Engineer: How does a binder cover a surface that mixes arginines, hydrophobic side chains and exposed backbone? Burying the polar groups costs them their water, so they need partners. The target is a leucine-rich repeat-containing N-terminal plant-type domain-containing protein from Pentapetalae, and the binder is an antibody Fv.

Target: MNLTGTIPPHLGNLSFLVRLEFGNNSFHGTLPQELSRLRRLTRVSFANNIFVGTIPSWFGSLSKLQRMRLNGNQFSGSIPTAIFNLSALQGIDLSQGRS

Starting design: VH: DVQLQESGPSLVKPSQTLSLTCSVTGDSITRQFWSWIRKFPGNRLEYMGFVNNKRRAIYNPSLKSRISITRDTSKNQYYLDLNSVTTEDTATYYCANWNLDYWGQGTLVTVSA VL: DIVLTQSPATLSVTPGNSVSLSCRASQSVEDYLHWYQQKSHESPRLLIKYASTLESGIPSRFSGSGSGTDFTLSINSVETEDFGMYFCQQNENLPSTFGGGTKLEIK

The two are predicted to dock like this:
Amino acid sequence: MNLTGTIPPHLGNLSFLVRLEFGNNSFHGTLPQELSRLRRLTRVSFANNIFVGTIPSWFGSLSKLQRMRLNGNQFSGSIPTAIFNLSALQGIDLSQGRS
Amino acid sequence: DVQLQESGPSLVKPSQTLSLTCSVTGDSITRQFWSWIRKFPGNRLEYMGFVNNKRRAIYNPSLKSRISITRDTSKNQYYLDLNSVTTEDTATYYCANWNLDYWGQGTLVTVSA
Amino acid sequence: DIVLTQSPATLSVTPGNSVSLSCRASQSVEDYLHWYQQKSHESPRLLIKYASTLESGIPSRFSGSGSGTDFTLSINSVETEDFGMYFCQQNENLPSTFGGGTKLEIK
């Protein structure tokens, strides 16, 4: 399945979500800050899409986050230090979010 | 281009502490999580643990309280200390990043009286 | 600990033929299963991450499939440089674990 479009900001209203799995599609645009409301997230994947912009620092507010995949996109700029301070984080892949 | 290189003794006596250094070039060690892996004779690989941001290390339970992984950002190095070694700790030791896509060359450590 | 069982232990193949290597997990690891190649006197080299994603710089004759507990690494038209050890690795559960390996050798 190859989905297209942008990540809807309204997704941030689904506060029960523990996982987001958007990998391996053709999503574009930026990651909306409304996703910072999803405080129960333990795993996110946006891998292998065509997202742009900087890697959002608001990921650092997702204190339960254990796994984070942003590889295979068109993110630019520095990796926010807030991400590396996530105490539950067991794995990250940001491999092309740096330029 | 991130490069990793292990250094330390090639021979350690039983009951001593095995201490290894991984020197990282091409990026700051503060920008990734860093791991130690070992390969026993007979081709068995064991993930030993990693250190995430400065203060937290997560270790393989099989190593219990014998293992310590630390780092020194001023030297861009991170370290393995394995206490109370036995001949069963004889292995090739690798440093690697968290994703295991950058590996050091490996260093053979023999534990023998 | 999650046990990864690789089979066969040794696989003999004539260059040009295709092979498949199996990795079975003792419980679901979802897609957190990665494949490595290790040649004699070298460090492991990542081939496939997340079950099916080809690592940058790895020839397209390598591919991976599977999810959950059953995973396959496929090499289409084996070349002489492909001979060596192949390991699967899971990092869904701590501690991360490796399979026992498959030796790919010339027939």
């Amino acid at each position: 399945m190859n989905l297209t479009g942008t990540i809807p900001p309204h997704l941030g209203n689904l506060s029960f979500l523990v996982r987001l799995e958007f990998g391996n599609n053709s999503f574009h645009g930026t990651l909306p800050q409304e996703l910072s409301r999803l405080r129960r997230l333990t795993r996110v994947s946006f891998a292998n899409n065509i997202f742009v912009g900087t890697i959002p620092s608001w990921f650092g507010s997702l204190s339960k986050l254990q796994r984070m995949r942003l590889n295979g996109n068109q993110f630019s700029g520095s990796i926010p230090t807030a991400i590396f301070n996530l105490s539950a984080l067991q794995g990250i892949d940001l491999s092309q979010g740096r330029s | 281009d991130v490069q990793l290189q292990e250094s330390g003794p090639s021979l350690v006596k039983p009951s001593q502490t095995l201490s290894l250094t991984c020197s990282v070039t091409g990026d700051s060690i503060t920008r990734q999580f860093w791991s130690w892996i070992r390969k026993f004779p007979g081709n068995r690989l064991e993930y030993m643990g990693f250190v995430n941001n400065k203060r937290r290390a997560i270790y393989n339970p099989s190593l219990k309280s014998r293992i310590s992984i630390t780092r020194d950002t001023s030297k861009n190095q991170y370290y393995l200390d394995l206490n109370s070694v036995t001949t069963e700790d004889t292995a090739t030791y690798y440093c690697a990043n968290w994703n295991l896509d950058y590996w050091g060359q490996g260093t053979l450590v023999t534990v023998s009286a | 600990d999650i046990v990864l069982t690789q089979s066969p232990a040794t696989l003999s193949v004539t260059p040009g033929n295709s092979v498949s290597l199996s990795c079975r997990a003792s419980q679901s690891v979802e897609d957190y299963l990665h494949w490595y190649q290790q040649k004699s006197h070298e460090s492991p080299r990542l081939l496939i991450k997340y079950a099916s994603t080809l690592e940058s710089g790895i020839p397209s004759r390598f591919s991976g499939s599977g999810s959950g507990t059953d995973f396959t690494l496929s090499i289409n038209s084996v070349e002489t440089e492909d001979f060596g050890m192949y390991f699967c690795q899971q990092n869904e559960n701590l501690p991360s674990t490796f399979g026992g390996g498959t030796k790919l050798e010339i027939k």

Analyst: Every effect here rests on a computed assessment of a predicted structure, with neither structures nor outcomes measured. H: and L: mark the binder's heavy and light chains, each numbered sequentially, and target residues have no prefix.

Engineer: Is H:W98Y with L:E30D harmful or helpful to the complex?

Analyst: Harmful, by prediction. In CDR-H3, H:W98 lies against Q90, G91 and I92 and hydrogen-bonds to the Q90 backbone. In CDR-L1, L:E30 forms salt bridges with R19 and R43. Both replacements are smaller, but the mutant has no reliable pose to show which matters.

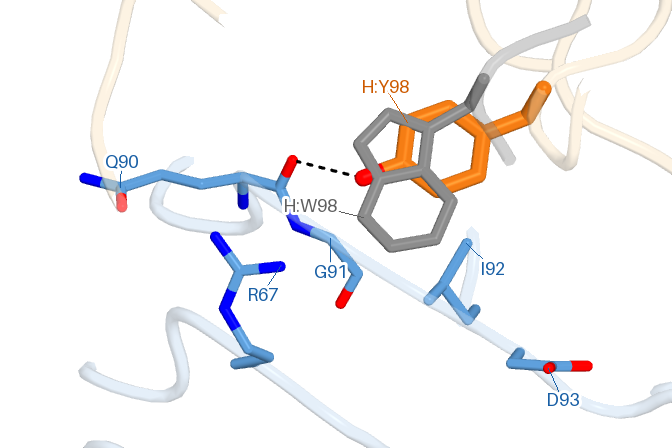
H:W98Y is shown with the old side chain gray, the new one orange and target residues, including Q90, G91 and I92, blue. Only one of the repeated predictions is pictured each time, with dashes for its possible hydrogen bonds; a bond that most other predictions lack is treated as absent in the text.

Engineer: Would H:R31K with L:E30Y bind better or worse than the best design so far?

Analyst: Worse, as modelled. H:R31 in CDR-H1 only grazes F84, and lysine keeps its charge. Tyrosine removes the charge that pairs with R19 and R43, making it the likelier cause, though the new contacts are uncertain.

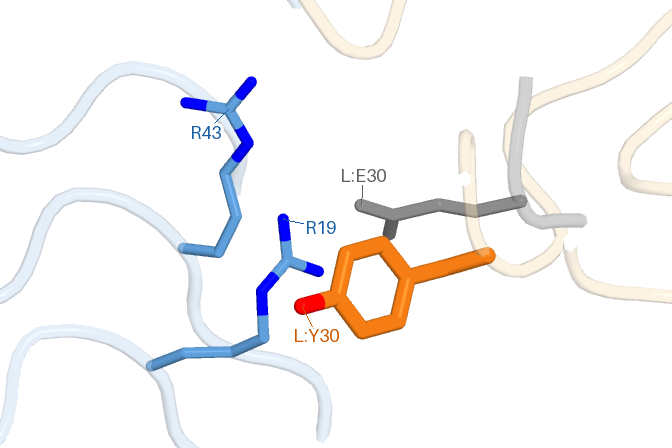
L:E30Y is shown with R19 and R43.

Engineer: Does H:F33H push affinity up or down?

Analyst: Down, in the prediction. H:F33 in CDR-H1 nestles against F84, L89 and I92. The mutant cannot be placed confidently, but a smaller, more polar ring plausibly suits that hydrophobic patch less well.

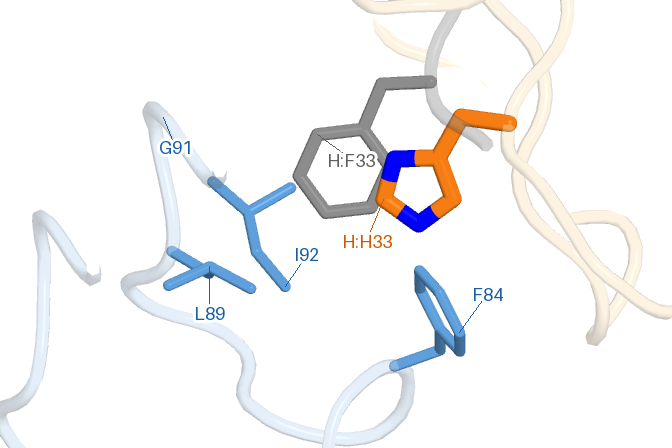
H:F33H is shown with F84, L89 and I92.

Engineer: Imagine changing only H:Q32W and L:Y32W. How would affinity compare?

Analyst: Lower affinity is expected. H:Q32 in CDR-H1 hardly reaches F84, while L:Y32 in CDR-L1 rests against R43 and R67. Either tryptophan might crowd the interface, but no dependable pose confirms it.

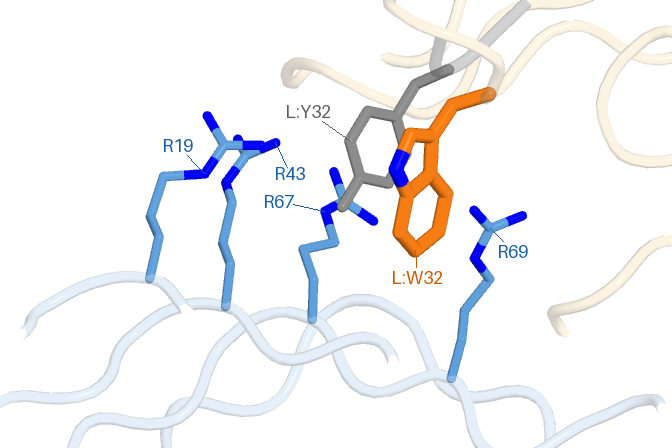
L:Y32W is shown with R19, R43, R67 and R69.

Engineer: Predict the effect of H:W98I with L:Y50E on complex formation.

Analyst: It is predicted to be disfavoured. Two rings go, the tryptophan over Q90 to I92 and the CDR-L2 tyrosine against R69. Glutamate could in principle pair with that arginine, but the new geometry is unresolved, and neither replacement can be blamed separately.

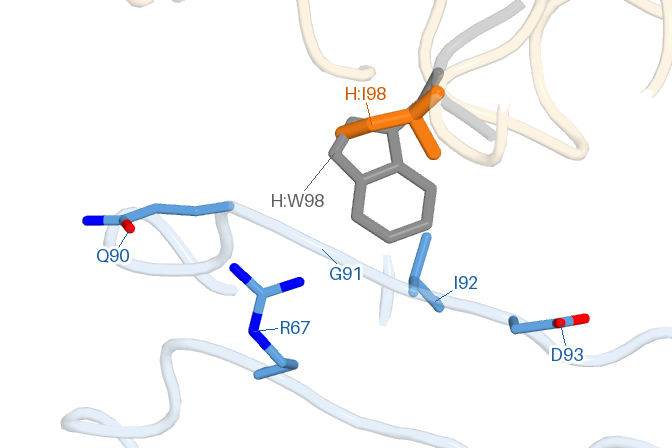
H:W98I is shown with Q90, G91 and I92.

Engineer: How does H:W98G with L:Y50E look for binding?

Analyst: Poor, with predicted binding deteriorating. The same rings are lost, and glycine leaves no side chain to meet Q90 or I92. It may also loosen the loop, although no clear pose emerges.

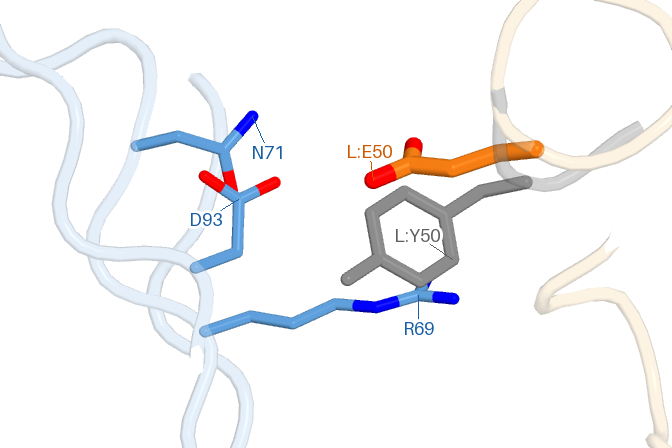
L:Y50E is shown with R69, N71 and D93.

Engineer: Does H:N52F with L:Y32T help or harm the complex?

Analyst: It is predicted to harm it. H:N52 in CDR-H2 just brushes the loop residues L86 and S87. Phenylalanine adds nonpolar bulk there, while threonine removes the ring against R43 and R67. Either could matter, and the mutant's placement is uncertain.

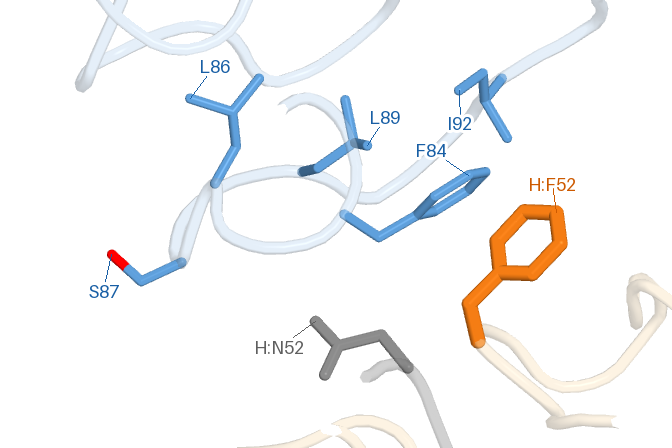
H:N52F is shown with L86, S87 and L89.

Engineer: Would the H:D27Q and L:Y50N mutant bind better or worse?

Analyst: Worse, by computation. H:D27 in CDR-H1 gives up the charge for its salt bridge with the target's R98, and L:Y50 loses the ring against R69. No trustworthy pose shows what the amides do instead.

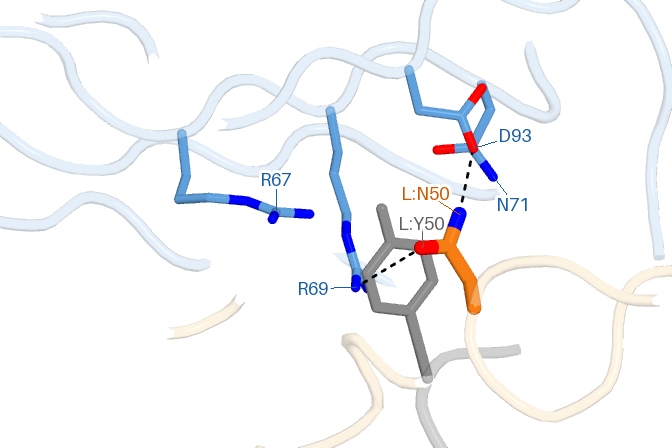
L:Y50N is shown with R69, N71 and D93.

Engineer: Which way do H:N52W and H:N53Y together move affinity?

Analyst: Down, as modelled. H:N52 makes little contact, but its neighbour H:N53 touches F84 and hydrogen-bonds to N85. Two large rings may fit poorly or cost that bond, though their positions are unresolved.

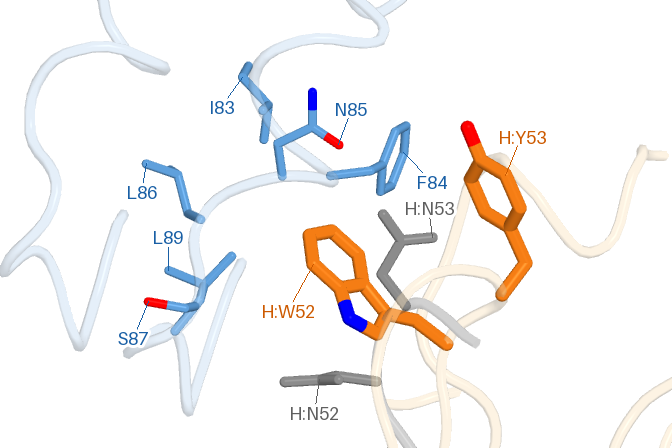
H:N52W and H:N53Y are shown with F84, N85, L86 and S87.

Engineer: Suppose the only differences are L:E30Y and L:N91Y. How does affinity compare?

Analyst: It is predicted to be lower. The charge facing R19 and R43 disappears again. In CDR-L3, L:N91 bonds to R67 through its own backbone, which tyrosine could still do, but there is no firm pose to judge by.

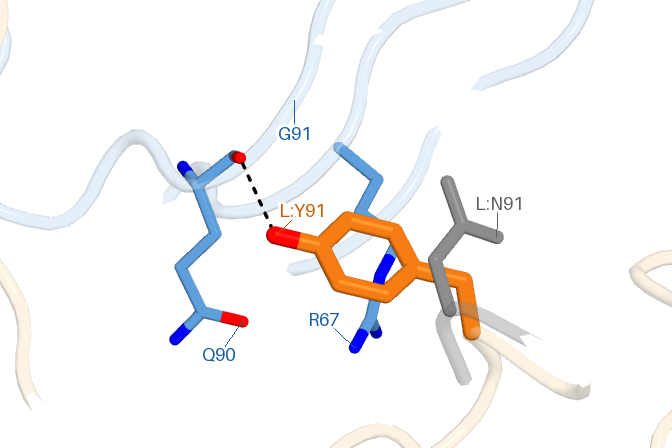
L:N91Y is shown with R67, Q90 and G91.

Engineer: What does L:E30D alone do to complex formation?

Analyst: It is predicted to disfavour it. Aspartate keeps the charge but is one carbon shorter. Although its contacts are uncertain, this suggests that bridging R19 and R43 takes reach as well as charge.

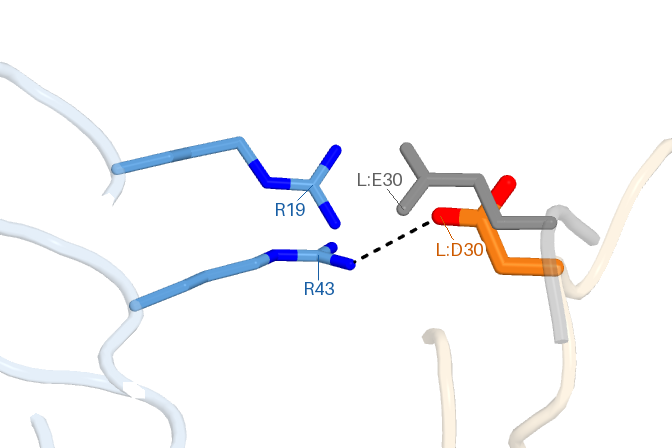
L:E30D is shown with R19 and R43.

Engineer: How does H:R55D with L:E30D look?

Analyst: Poor, with weaker computed binding and no reliable pose. H:R55 in CDR-H2 has no consistent target contact, and reversing its charge does not rescue the shortened acid. The starting design remains the best so far.

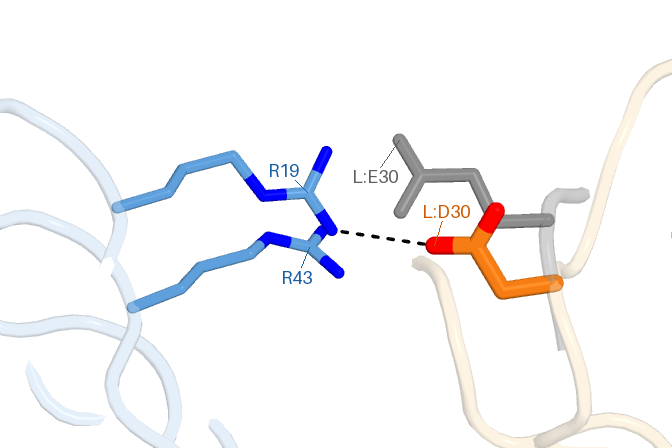
L:E30D is shown in this mutant with R19 and R43.

Engineer: Is H:W98I alone harmful or helpful?

Analyst: Helpful, by prediction, and it is carried forward. Isoleucine still sits against Q90, without tryptophan's backbone hydrogen bond or wider coverage. H:R31 gains contact with F84, while H:F33 loses I92. The contacts do not clearly explain the gain, though a compact, branched side chain may seat more easily. The earlier loss with L:Y50E now points to that glutamate, or to the combination.

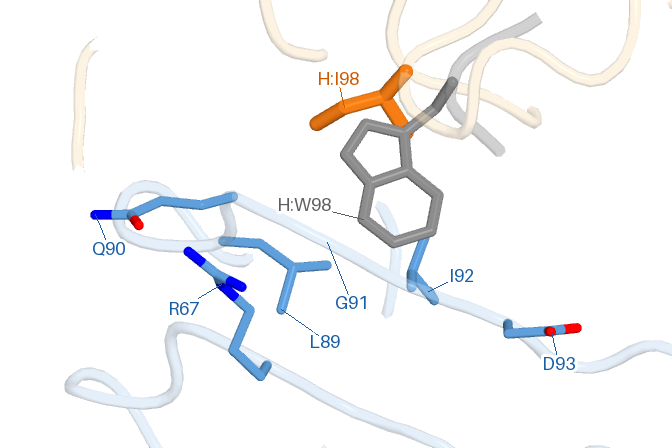
H:W98I is shown with L89, Q90, G91 and I92.

Engineer: Would adding H:N52K and L:T53S give better or worse binding than the best design so far?

Analyst: Better, as modelled, and both are kept. Where asparagine only skimmed the target loop, lysine hydrogen-bonds to the backbone of S87 and L89. L:T53 in CDR-L2 scarcely meets N48, and serine does likewise. H:F33 regains I92 and H:I58 meets Q90, while H:R31 loses F84, H:K54 loses N85 and L:Y32 loses R67. Lysine reaching backbone carbonyls is a plausible explanation, but the replacements are not tested separately.

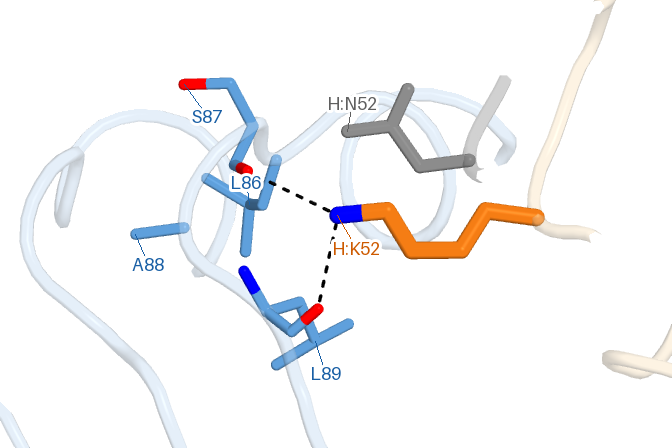
H:N52K is shown with L86, S87, A88 and L89.

Engineer: Do H:I98L and L:D31S push affinity up or down?

Analyst: Sharply down, in the prediction. H:I98 lies only lightly against Q90, G91 and I92 at this stage, and leucine shifts its branch point. Serine removes the CDR-L1 charge that pairs with R69. That lost salt bridge may matter, but the pose is uncertain and leucine could contribute.

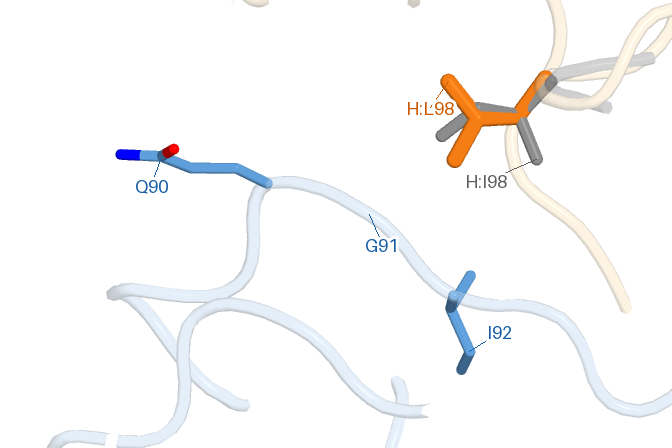
H:I98L is shown with Q90, G91 and I92, with the mutant laid onto the earlier design's pose.

Engineer: Imagine the best design so far with just H:I58N and L:E55Q added. How would affinity compare?

Analyst: Higher affinity is predicted, so both are carried forward. In CDR-H2, H:I58 rests on Q90, whereas asparagine only grazes L89 and Q90. Neither L:E55 nor its replacement in CDR-L2 holds a steady target contact. L:Y32 recovers R67, but the local contacts leave the gain unexplained.

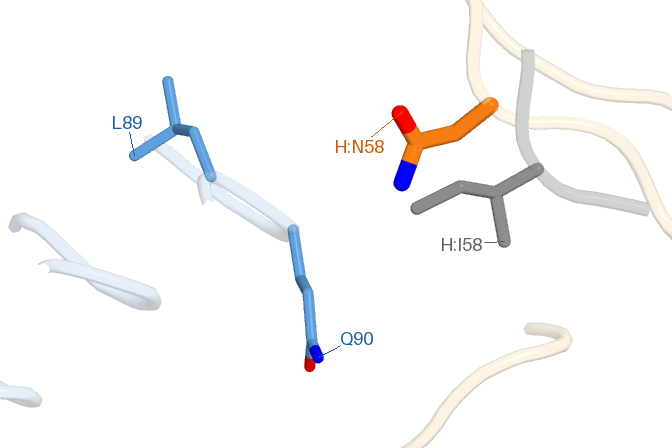
H:I58N is shown with L89 and Q90.

Engineer: Predict the outcome of L:Y50Q for complex formation.

Analyst: It is predicted to be strongly disfavoured. The tyrosine now lies against R69 and D93 and hydrogen-bonds to D93. Glutamine keeps only the R69 contact, and H:N99 loses its bond to the I92 backbone. The rigid ring and its hydroxyl seem to work together, consistent with the earlier mutants carrying glutamate or asparagine here.

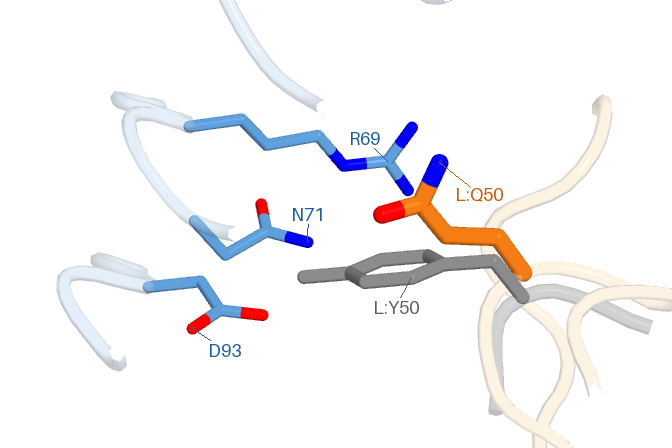
L:Y50Q is shown with R69, N71 and D93.

Engineer: How does L:E30Y with L:D31E look for binding?

Analyst: Very poor, with a large predicted loss. Tyrosine gives up both salt bridges, to R19 and R43, and merely brushes R19. L:E31 keeps the bridge to R69 but brings its charge close to the target's E21. Lost attraction and added repulsion may both contribute.

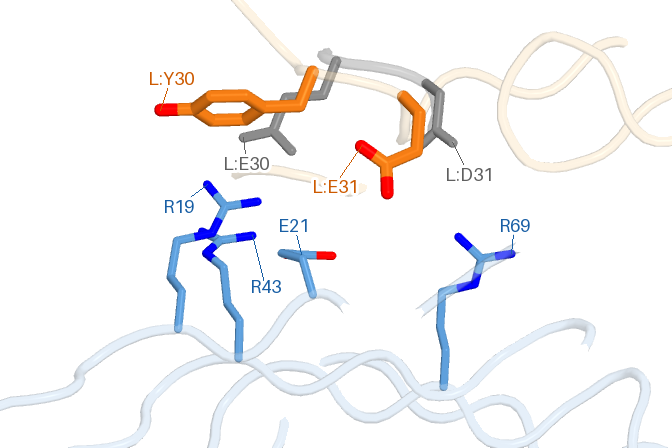
L:E30Y and L:D31E are shown with R19, E21, R43 and R69.

Engineer: Which design comes out best overall?

Analyst: The one carrying H:N52K, H:I58N, H:W98I, L:T53S and L:E55Q. Its predicted binding is far better than the starting design's, with moderate confidence in the interface.

Final design: VH: DVQLQESGPSLVKPSQTLSLTCSVTGDSITRQFWSWIRKFPGNRLEYMGFVKNKRRANYNPSLKSRISITRDTSKNQYYLDLNSVTTEDTATYYCANINLDYWGQGTLVTVSA VL: DIVLTQSPATLSVTPGNSVSLSCRASQSVEDYLHWYQQKSHESPRLLIKYASSLQSGIPSRFSGSGSGTDFTLSINSVETEDFGMYFCQQNENLPSTFGGGTKLEIK

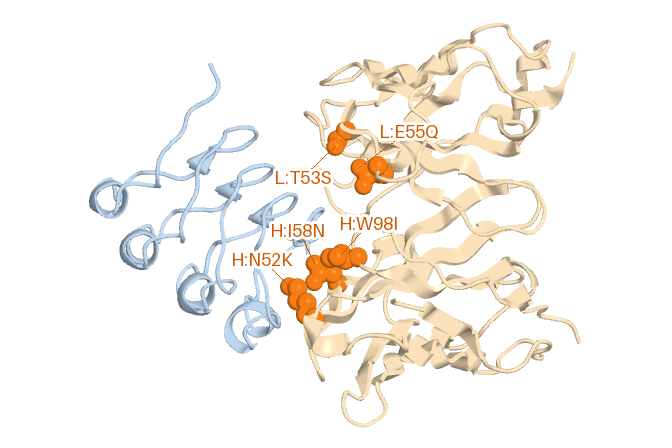
The whole final complex is shown with the target pale blue, the binder pale orange and the side chains that differ from the start as orange spheres.

Engineer: What does this target want from a binder?

Analyst: On the light chain, the predictions favour acids facing the arginines: L:E30 at full glutamate length for R19 and R43, L:D31 for R69 and L:E92 for R43. They also favour tyrosines, with L:Y32 against R67 and R69, and L:Y50 spanning R69 and D93. L:K49 pairs with D93, though neither it nor L:E92 is varied.

On the heavy chain, they favour hydrophobic H:F33 against F84, L89 and I92, and compact H:I98 beside I92. Around these, H:K52, H:N53 and H:N99 offer hydrogen bonds to exposed target backbone.

They disfavour shortening or neutralising L:E30, putting histidine at H:F33, and removing the ring of L:Y50. On the weaker evidence of paired replacements, they also argue against large aromatics in place of H:K52 and H:N53, and against changing L:D31 or L:Y32.